Biochemist: The target is a cysteine-rich CPCC domain-containing protein from Streptomyces: MSDSYPCPCCGHRVLSAMPSSYEICPVCFWEDDGAQFRWPTMSGGANKVSLIEAQRNYQDFGACDEHGRRYVRPPAEDEPLDPAWRPIDLTRDSFEDWAAEDRAPWPDDHSVLCWWLPTFWRRDHP

The starting nanobody, numbered sequentially like the target, is: QVQLQESGGGLVQAGGSLRLSCAASEHTRSIDQMGWFRQAPGKEREFVAAINKDGSSTYYADSVKGRFTISRDNAKRTQYLQMSSLKPEDTAVYYCAARRFDKPDFEPFFYPYWGQGTQVTVSS

Computed backbone of the complex, before any changes:
């Protein structure tokens, strides 16, 4: 319970560490790649699809991508949807351009990358 | 998860050659690019070379162009780095890396999969 964290793709509390853990979610099959977490529009990395696309896929057919459909399972009773988590909403949430030359330094505190938390570093970013 | 294992490192005289190998484990997802990075003591990990899935694109750091050649054998899930005309400045731990992304942007944080490294030492 106290050591579980939401999967960035599906929001179920299945990860044993803060996002950027590189764990594979058993519910949606998303691999928690730190670069794709920081840059949710980036295709490629541990996953072929971007995080935003994976979130949409999970809602549409229950897995992060088509390949993952054969590996997923429903969340267990002790894997609830985190009540604070929500999918990315690009009308509220701002993300860096992963291709830009002027990328900010990698943050020491990964909670600043979590769009669903008050610590999100681009909250209120124009 | 993809597991990567390097081999072929060692001690070599300046002007000499070494061939590094990196084998990838069987996995459920294809690897789009494999490559090599190196890290000298007190320095950051730097890009050396990369090759895409079918070998049609190869990439080299300026410091190694003309001296190093990357290749791969997909049947063996192995990539190779042929290093020639070695210099003392090439001394480093060499790391194999892989990702499911074939673009010419080689920052280490874009690579989810890494080997444990193999030491290359070039004596003068």
């Amino acid at each position: 319970m106290s050591d579980s964290y939401p999967c960035p793709c599906c929001g179920h509390r299945v990860l044993s560490a803060m996002p950027s853990s590189y764990e594979i979610c058993p519910v949606c099959f998303w691999e928690d790649d730190g670069a794709q977490f920081r840059w949710p529009t980036m295709s490629g990395g541990a996953n072929k699809v971007s995080l935003i696309e994976a979130q949409r896929n999970y809602q549409d057919f229950g897995a992060c991508d088509e390949h993952g459909r054969r590996y997923v399972r429903p969340p267990a009773e002790d894997e609830p949807l985190d009540p604070a988590w929500r999918p990315i909403d690009l009308t509220r949430d701002s993300f860096e351009d992963w291709a830009a030359e002027d990328r900010a330094p990698w943050p020491d505190d990964h909670s600043v990358l979590c769009w669903w938390l008050p610590t999100f570093w681009r909250r209120d970013h124009p | 998860q993809v597991q990567l294992q390097e081999s072929g490192g060692g001690l070599v005289q300046a002007g000499g050659s070494l061939r590094l190998s990196c084998a990838a484990s069987e996995h459920t997802r294809s690897i789009d690019q494999m490559g090599w990075f190196r890290q000298a003591p007190g320095k950051e990990r730097e890009f050396v070379a990369a090759i895409n899935k079918d070998g049609s694109s190869t990439y080299y750091a300026d410091s190694v162009k003309g001296r190093f050649t990357i290749s791969r054998d997909n049947a063996k899930r192995t990539q190779y780095l042929q290093m020639s005309s070695l210099k003392p400045e090439d001394t480093a731990v060499y790391y194999c890396a892989a990702r499911r992304f074939d673009k010419p942007d080689f920052e280490p944080f874009f690579y989810p999969y890494w080997g444990q490294g193999t030491q290359v030492t070039v004596s003068s």

Structural biologist: All structures and effects on binding here are computed predictions, with no assay behind them.

Biochemist: What happens with the nanobody's Arg29 to Leu, Arg100 to Glu, Lys103 to Met and Phe110 to Glu?

Structural biologist: Predicted binding is greatly reduced, and no reliable pose emerges. In the parent, Arg29 in CDR1 forms a salt bridge with the target's Asp65, which leucine cannot do. In CDR3, Arg100 lies against the target's Gly45 and Lys48, Lys103 against its Trp98, and Phe110 against its Trp39, Met42 and Trp98. Glutamate probably suits that last, hydrophobic patch poorly, but the replacements cannot be judged separately.

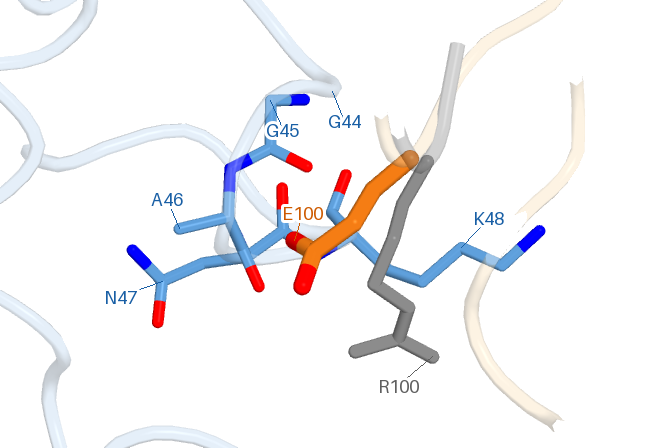
Arg100 to Glu, overlaid on the parent's pose near Gly45 and Lys48, with the old side chain gray, the new one orange and target residues blue. Each close-up shows one of several predicted models, with close polar atoms joined by dashes; some don't hold up in repeat predictions, and the text doesn't count them.

Biochemist: What about Arg100 to Tyr with Phe109 to Gln?

Structural biologist: Predicted binding is improved, so this mutant becomes the parent. Tyr100 keeps the backbone hydrogen bond to the target's Gly45 and rests on its Ala46 and Lys48, plausibly relieving repulsion between arginine and that lysine. Phe109 lay against the target's Trp39, Arg103 and Trp106; glutamine stays on Trp39 and hydrogen-bonds to Trp106. Either change could account for the gain, which comes despite Asp105 losing its salt bridge to the target's Arg103.

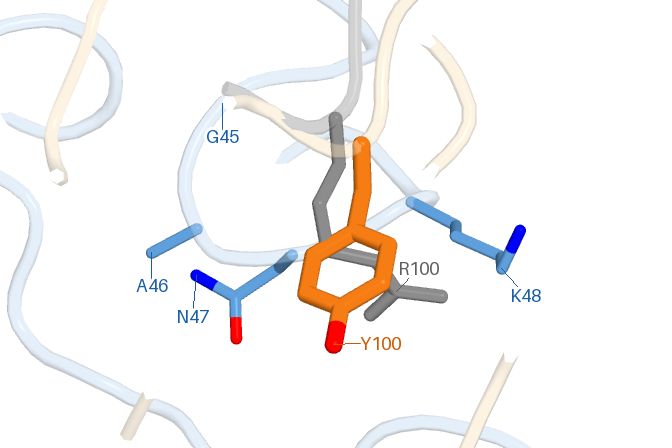
Arg100 to Tyr, beside the target's Gly45, Ala46 and Lys48.

Biochemist: And Asp105 to Ser with Phe110 to Ser?

Structural biologist: The pair is predicted to be severely damaging, leaving no dependable pose. Asp105 touches the target's Trp98 in the parent, while Phe110 covers Trp39, Met42 and Trp98. Small, polar serines would presumably leave much of that surface bare.

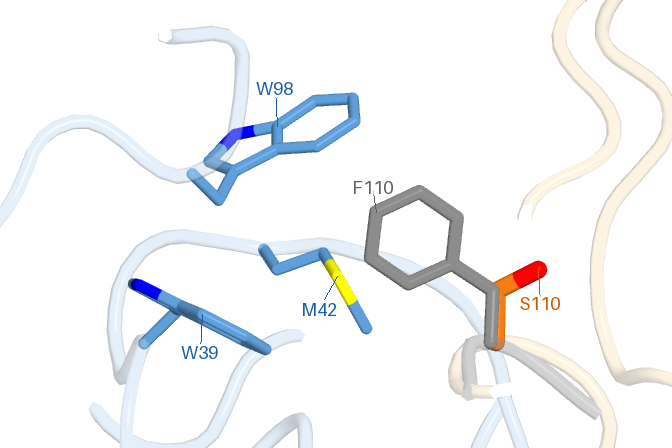
Phe110 to Ser, overlaid on the parent's pose at the target's Trp39, Met42 and Trp98.

Biochemist: How about Thr28 to Leu, Arg29 to Lys, Ser30 to Tyr and Glu107 to Ile?

Structural biologist: This mutant is predicted to be strongly deleterious, and its placement is uncertain. The parent's Thr28 hydrogen-bonds to the target's His67, Arg29 pairs with its Asp65, Ser30 grazes its Lys48, and Glu107 pairs with its Arg103. Leucine lacks the hydroxyl and isoleucine the charge, so lost polar contacts are a possible cause.

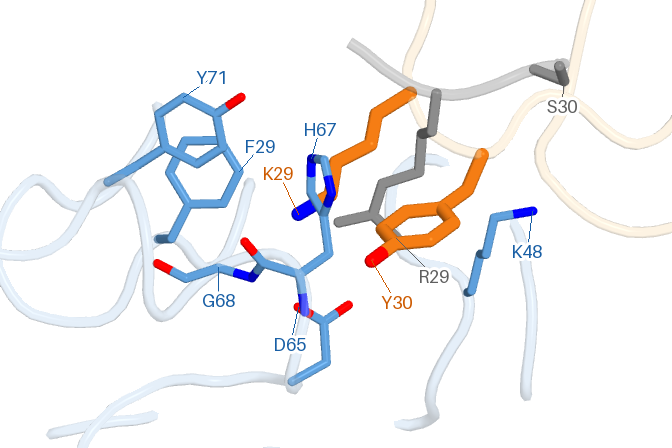
Arg29 to Lys and Ser30 to Tyr, overlaid on the parent's pose near the target's Lys48, Asp65 and His67.

Biochemist: Suppose we take Arg29 to Ile and Asp32 to Gly.

Structural biologist: Predicted binding is sharply reduced, again without a trustworthy pose. These CDR1 replacements remove the charges behind the salt bridges from Arg29 to the target's Asp65 and from Asp32 to its Lys48. Glycine may also loosen the loop.

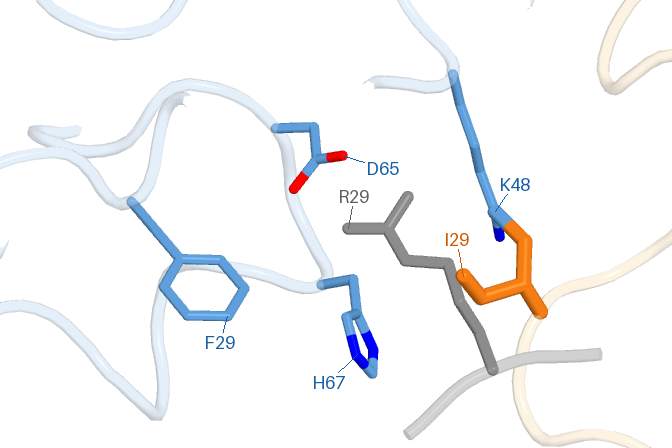
Arg29 to Ile, with the target's Phe29, Lys48, Asp65 and His67.

Biochemist: What do Asp105 to Ile and Pro108 to Thr do?

Structural biologist: They are predicted to be advantageous, and both are carried forward. Position 105 still touches the target's Trp98, now with a hydrocarbon side chain that should suit an indole ring better than a carboxylate does. Position 108 has no consistent contact either way, though losing proline may let CDR3 resettle. Arg99 gains a hydrogen bond to the backbone of the target's Gly44, and Phe110 reaches its Ala35.

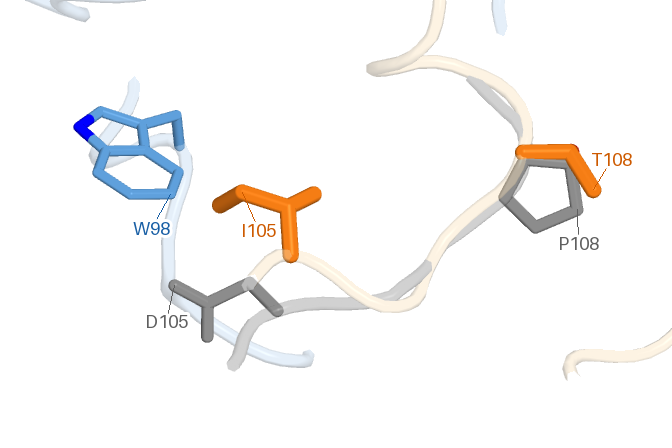
Asp105 to Ile and Pro108 to Thr, with the target's Trp98.

Biochemist: And Arg29 to Tyr with Lys53 to Arg?

Structural biologist: Predicted binding is reduced. Tyr29 keeps arginine's contacts with the target's Lys48 and His67 and removes a positive charge near that lysine, but the salt bridge to Asp65 becomes a hydrogen bond, which may be a net cost. Position 53, in CDR2, remains positive and close to Lys48.

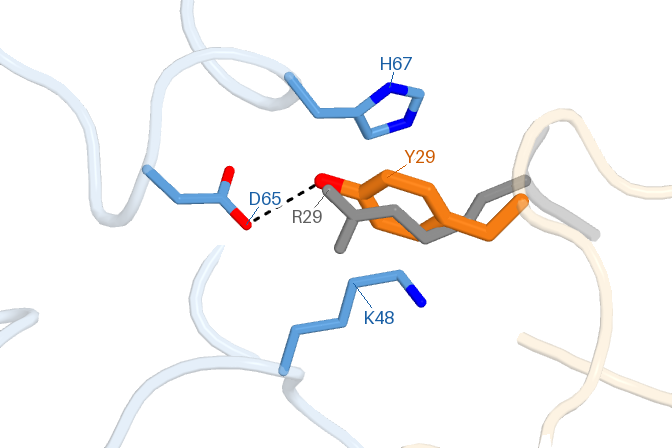
Arg29 to Tyr, beside the target's Lys48, Asp65 and His67.

Biochemist: What if Arg29 to Tyr comes with Arg99 to Phe, Tyr100 to Thr and Phe110 to Ile?

Structural biologist: That combination is predicted to be highly damaging. Tyr29 again trades the salt bridge for a hydrogen bond, and Phe99 loses the bond to the target's Gly44. Thr100 adds hydrogen bonds to the target's Gly45 and Lys48 but leaves Ala46. Ile110 holds the target's Trp39 and Met42 while giving up Ala35 and Trp98. The added bonds apparently cannot offset the losses.

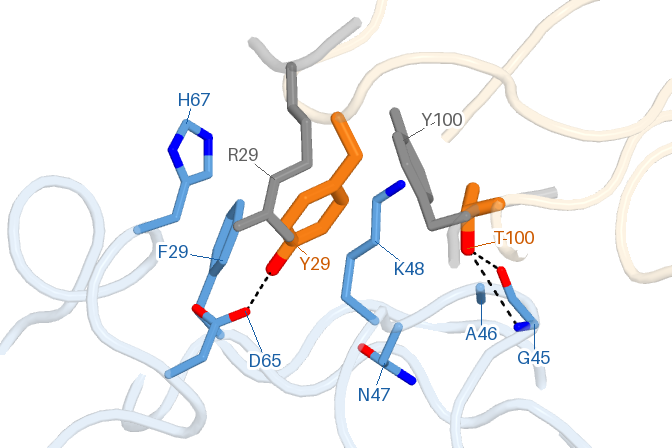
Tyr100 to Thr and Arg29 to Tyr, with the target's Gly45, Lys48, Asp65 and His67.

Biochemist: How do Arg29 to Lys, Lys53 to Asn, Tyr100 to Arg and Ile105 to Leu fare?

Structural biologist: Predicted binding is much reduced. Lys29 abandons the target's Asp65 and His67 for its Phe29, Glu31 and Asn47, so keeping the charge does not keep the contacts. Asn53 has no lasting contact, Arg100 puts a positive charge back beside the target's Lys48, and Leu105 stays on its Trp98. Thr28 and Arg99 also lose their hydrogen bonds, suggesting that both loops shift.

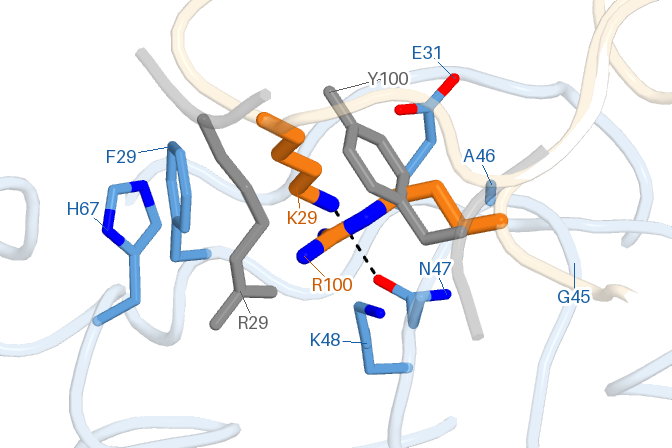
Tyr100 to Arg and Arg29 to Lys, with the target's Phe29, Glu31, Asn47 and Lys48.

Biochemist: What about Arg29 to Tyr with Tyr113 to His?

Structural biologist: The pair is predicted to be deleterious. Tyr29 rests on the target's Lys48 and His67 with no bond to Asp65. At the end of CDR3, His113 keeps contact with the target's Ala46 but loses tyrosine's hydrogen bond to Glu31. The Asp32 salt bridge and Arg99 hydrogen bond also disappear, which may add to the cost.

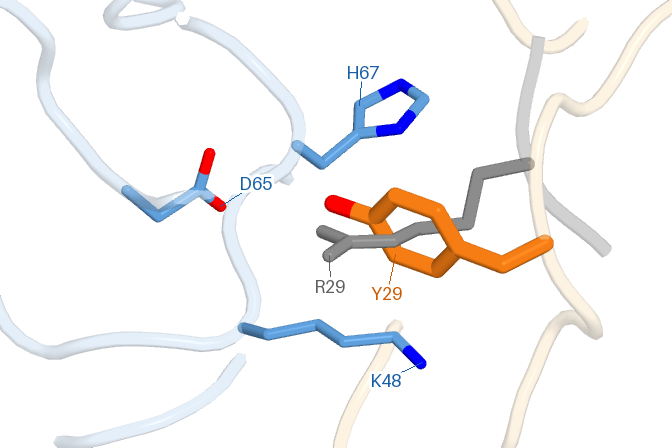
Arg29 to Tyr, near the target's Lys48, Asp65 and His67.

Biochemist: And Arg29 to Tyr and Tyr113 to His together with Phe101 to Gly and Lys103 to Ile?

Structural biologist: This set is predicted to be beneficial and becomes the parent. Tyr29 again lies on the target's Lys48 and His67. His113 only brushes its Glu31, which now hydrogen-bonds to framework Gln1. The previous mutant shows that the replacements at 101 and 103, singly or jointly, make the difference, yet their contacts don't explain it. Gly101 gives up phenylalanine's packing on the target's Ser43 and Gly44, and Ile103, like the lysine, hardly reaches its Trp98. A change in loop shape or charge is possible.

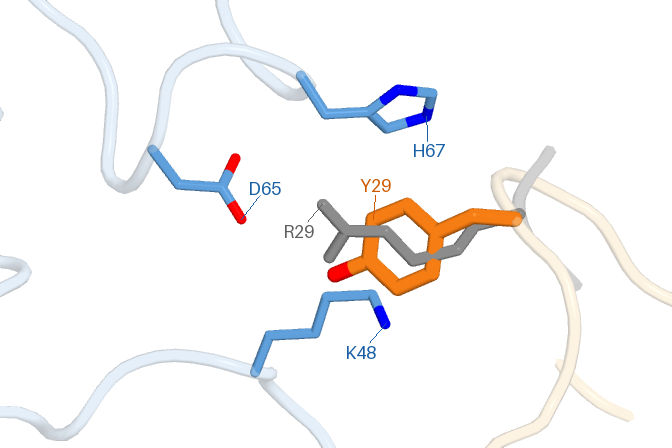
Arg29 to Tyr, with the target's Lys48, Asp65 and His67.

Biochemist: What comes of Tyr29 to Asn, Tyr100 to Glu, Ile103 to Leu and Pro112 to Leu?

Structural biologist: Predicted binding is drastically reduced, with no credible pose. Position 103 has little contact to lose, but both tyrosine rings on the target's Lys48 go, as does the proline nestled against its Tyr22, Gly45 and Ala46. Any attraction between Glu100 and Lys48 seems insufficient to compensate.

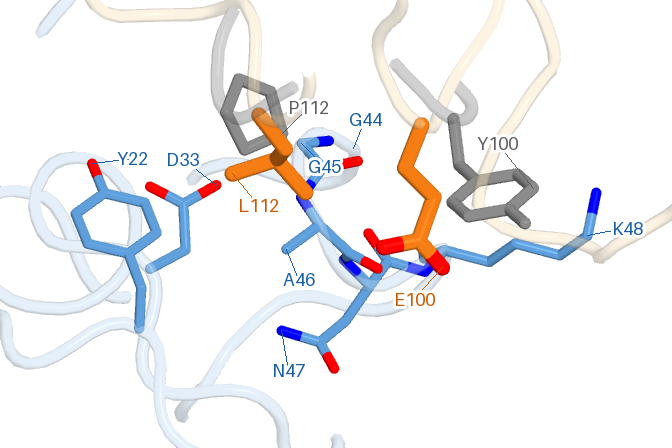
Tyr100 to Glu and Pro112 to Leu, overlaid on the parent's pose near the target's Tyr22, Gly45, Ala46 and Lys48.

Biochemist: And Gly101 to Ser with Gln109 to Glu?

Structural biologist: These are predicted to be very damaging. Glu109 gains a salt bridge to the target's Arg103 but loses glutamine's contact with Trp39 and hydrogen bond to Trp106. Ser101 sits closer against the target's Gly44, and Arg99 loses its bond there, perhaps through crowding.

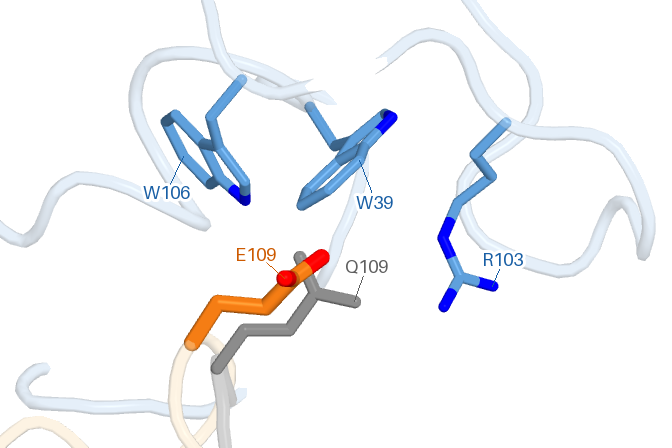
Gln109 to Glu, with the target's Trp39, Arg103 and Trp106.

Biochemist: What about Tyr29 to Trp and Ile103 to Tyr?

Structural biologist: Predicted binding is reduced. Trp29 meets the same target residues as tyrosine, Lys48 and His67, while position 103 swaps a glancing contact with the target's Trp98 for one with Ser43. Thr28 loses its backbone bond to His67, so the extra bulk may nudge CDR1.

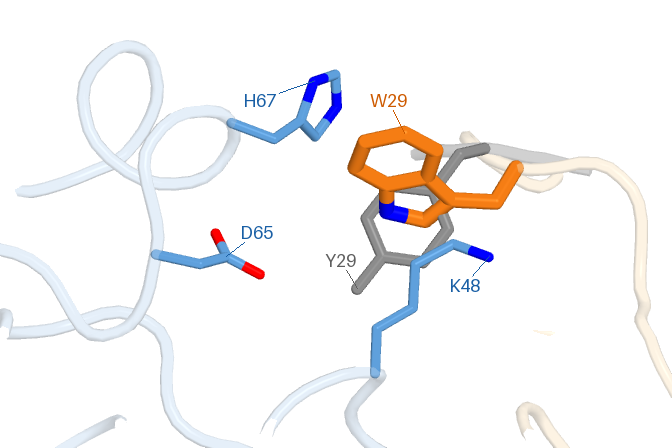
Tyr29 to Trp, beside the target's Lys48, Asp65 and His67.

Biochemist: How does Ile105 to Tyr with Gln109 to Glu turn out?

Structural biologist: It is predicted to be deleterious. Tyr105 stays on the target's Trp98 and adds a hydrogen bond to it, while Glu109 pairs with its Arg103 and bonds to Trp106. As in the other Glu109 mutant, however, position 109 leaves the target's Trp39 and Phe110 leaves its Ala35. That packing may be worth more than the new polar bonds.

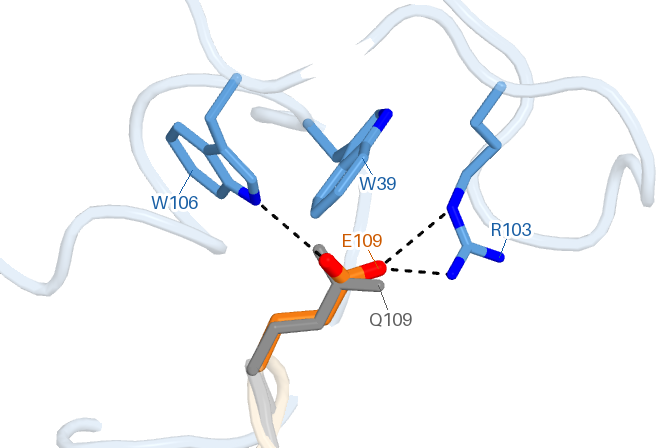
Gln109 to Glu, near the target's Trp39, Arg103 and Trp106.

Biochemist: And Thr28 to Ala, Tyr29 to His, Tyr100 to Leu and Phe110 to Tyr?

Structural biologist: Predicted binding is heavily reduced. Ala28 keeps the backbone bond to the target's His67 but trades packing on Phe29 and His67 for Tyr71. His29 bonds to His67 and leaves the target's Lys48, while Leu100 retains tyrosine's contacts and adds Asn47. Tyr110 hydrogen-bonds to the target's Arg103 and Trp98 backbone but loses Ala35, and Gln1 leaves its Glu31. No single cause stands out.

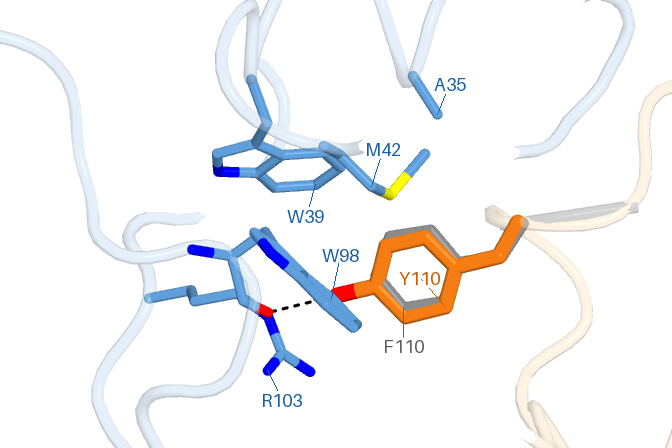
Phe110 to Tyr, among the target's Ala35, Trp39, Met42, Trp98 and Arg103.

Biochemist: What happens with Thr28 to Asn and Pro112 to Gln?

Structural biologist: The mutant is predicted to be profoundly damaging and has no well-defined pose. The parent's Thr28 fits against the target's Phe29 and His67, and Pro112 against its Tyr22, Gly45 and Ala46. Flexible amides may fit these spots poorly, and proline probably also braces CDR3.

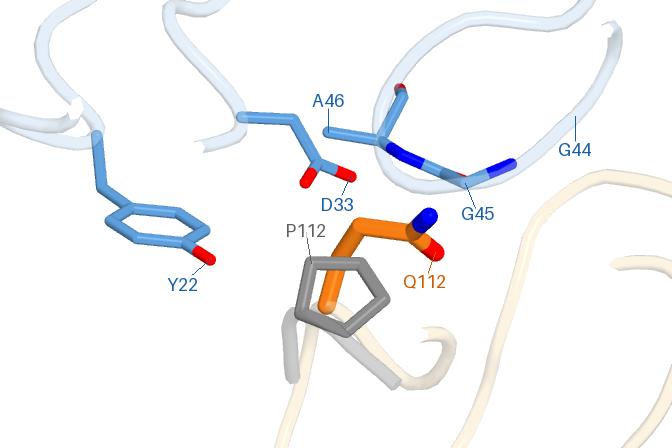
Pro112 to Gln, overlaid on the parent's pose at the target's Tyr22, Gly45 and Ala46.

Biochemist: And Thr28 to Ser, Tyr29 to Trp, Ser30 to Ala and Phe110 to Met?

Structural biologist: Predicted binding is reduced, so the parent stays. Trp29 preserves tyrosine's contacts, but Ser28 only skims the target's His67 and Tyr71, and Ala30 loses a faint touch on its Lys48. Met110 keeps the target's Trp39 and Met42 while losing Ala35, Trp98 and Arg103, suggesting that it fills the patch less well than a ring.

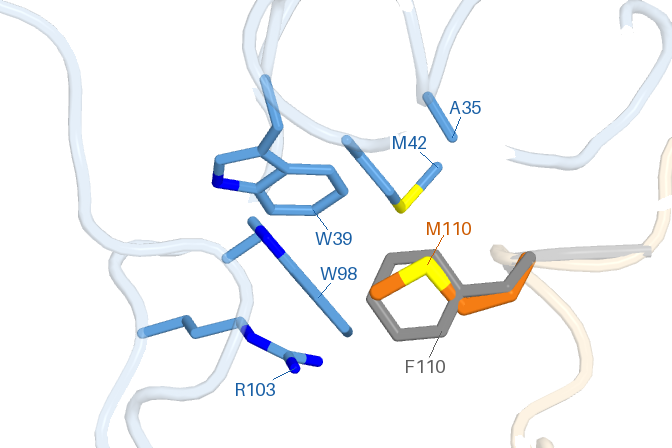
Phe110 to Met, among the target's Ala35, Trp39, Met42, Trp98 and Arg103.

Biochemist: Which design comes out best overall?

Structural biologist: The one carrying Tyr29, Tyr100, Gly101, Ile103, Ile105, Thr108, Gln109 and His113. Its predicted binding is greatly improved over the start, and its interface is modelled with confidence.

Its sequence is: QVQLQESGGGLVQAGGSLRLSCAASEHTYSIDQMGWFRQAPGKEREFVAAINKDGSSTYYADSVKGRFTISRDNAKRTQYLQMSSLKPEDTAVYYCAARYGDIPIFETQFYPHWGQGTQVTVSS

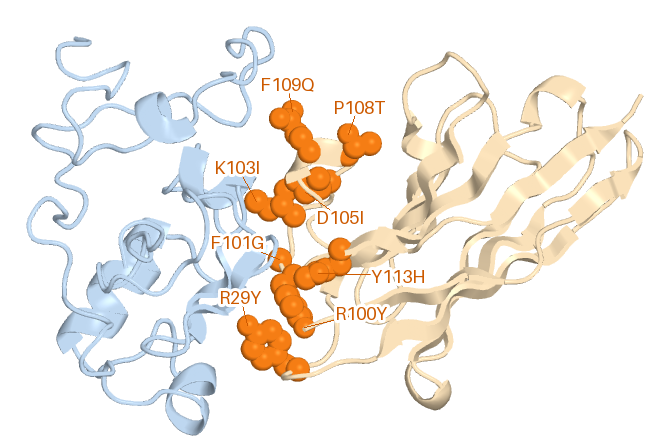
The whole final complex, with the target pale blue, the nanobody pale orange and side chains that differ from the start as orange spheres.

Biochemist: So what does this target want from a binder?

Structural biologist: The predictions favor hydrophobic cover for its patch around Trp39, Met42 and Trp98, with phenylalanine at nanobody position 110, isoleucine at 105, and a neutral glutamine at 109 bonding to the target's Trp106. Along its Gly44 to Ala46 loop, they favor hydrogen bonds from Arg99 and the backbone of Tyr100, a compact Pro112, and glycine at 101. Around its Lys48 and His67, they favor Thr28, the ring of Tyr100, and Tyr29, though the last succeeds only alongside the replacements at 101 and 103. Asp32 and Glu107 supply salt bridges to the target's Lys48 and Arg103.

The predictions argue against replacing Phe110, Pro112 or Thr28, placing glutamate at 100 or 109, and giving up packing for extra polar bonds. Every mutant combines replacements, so these preferences for individual positions remain inferences.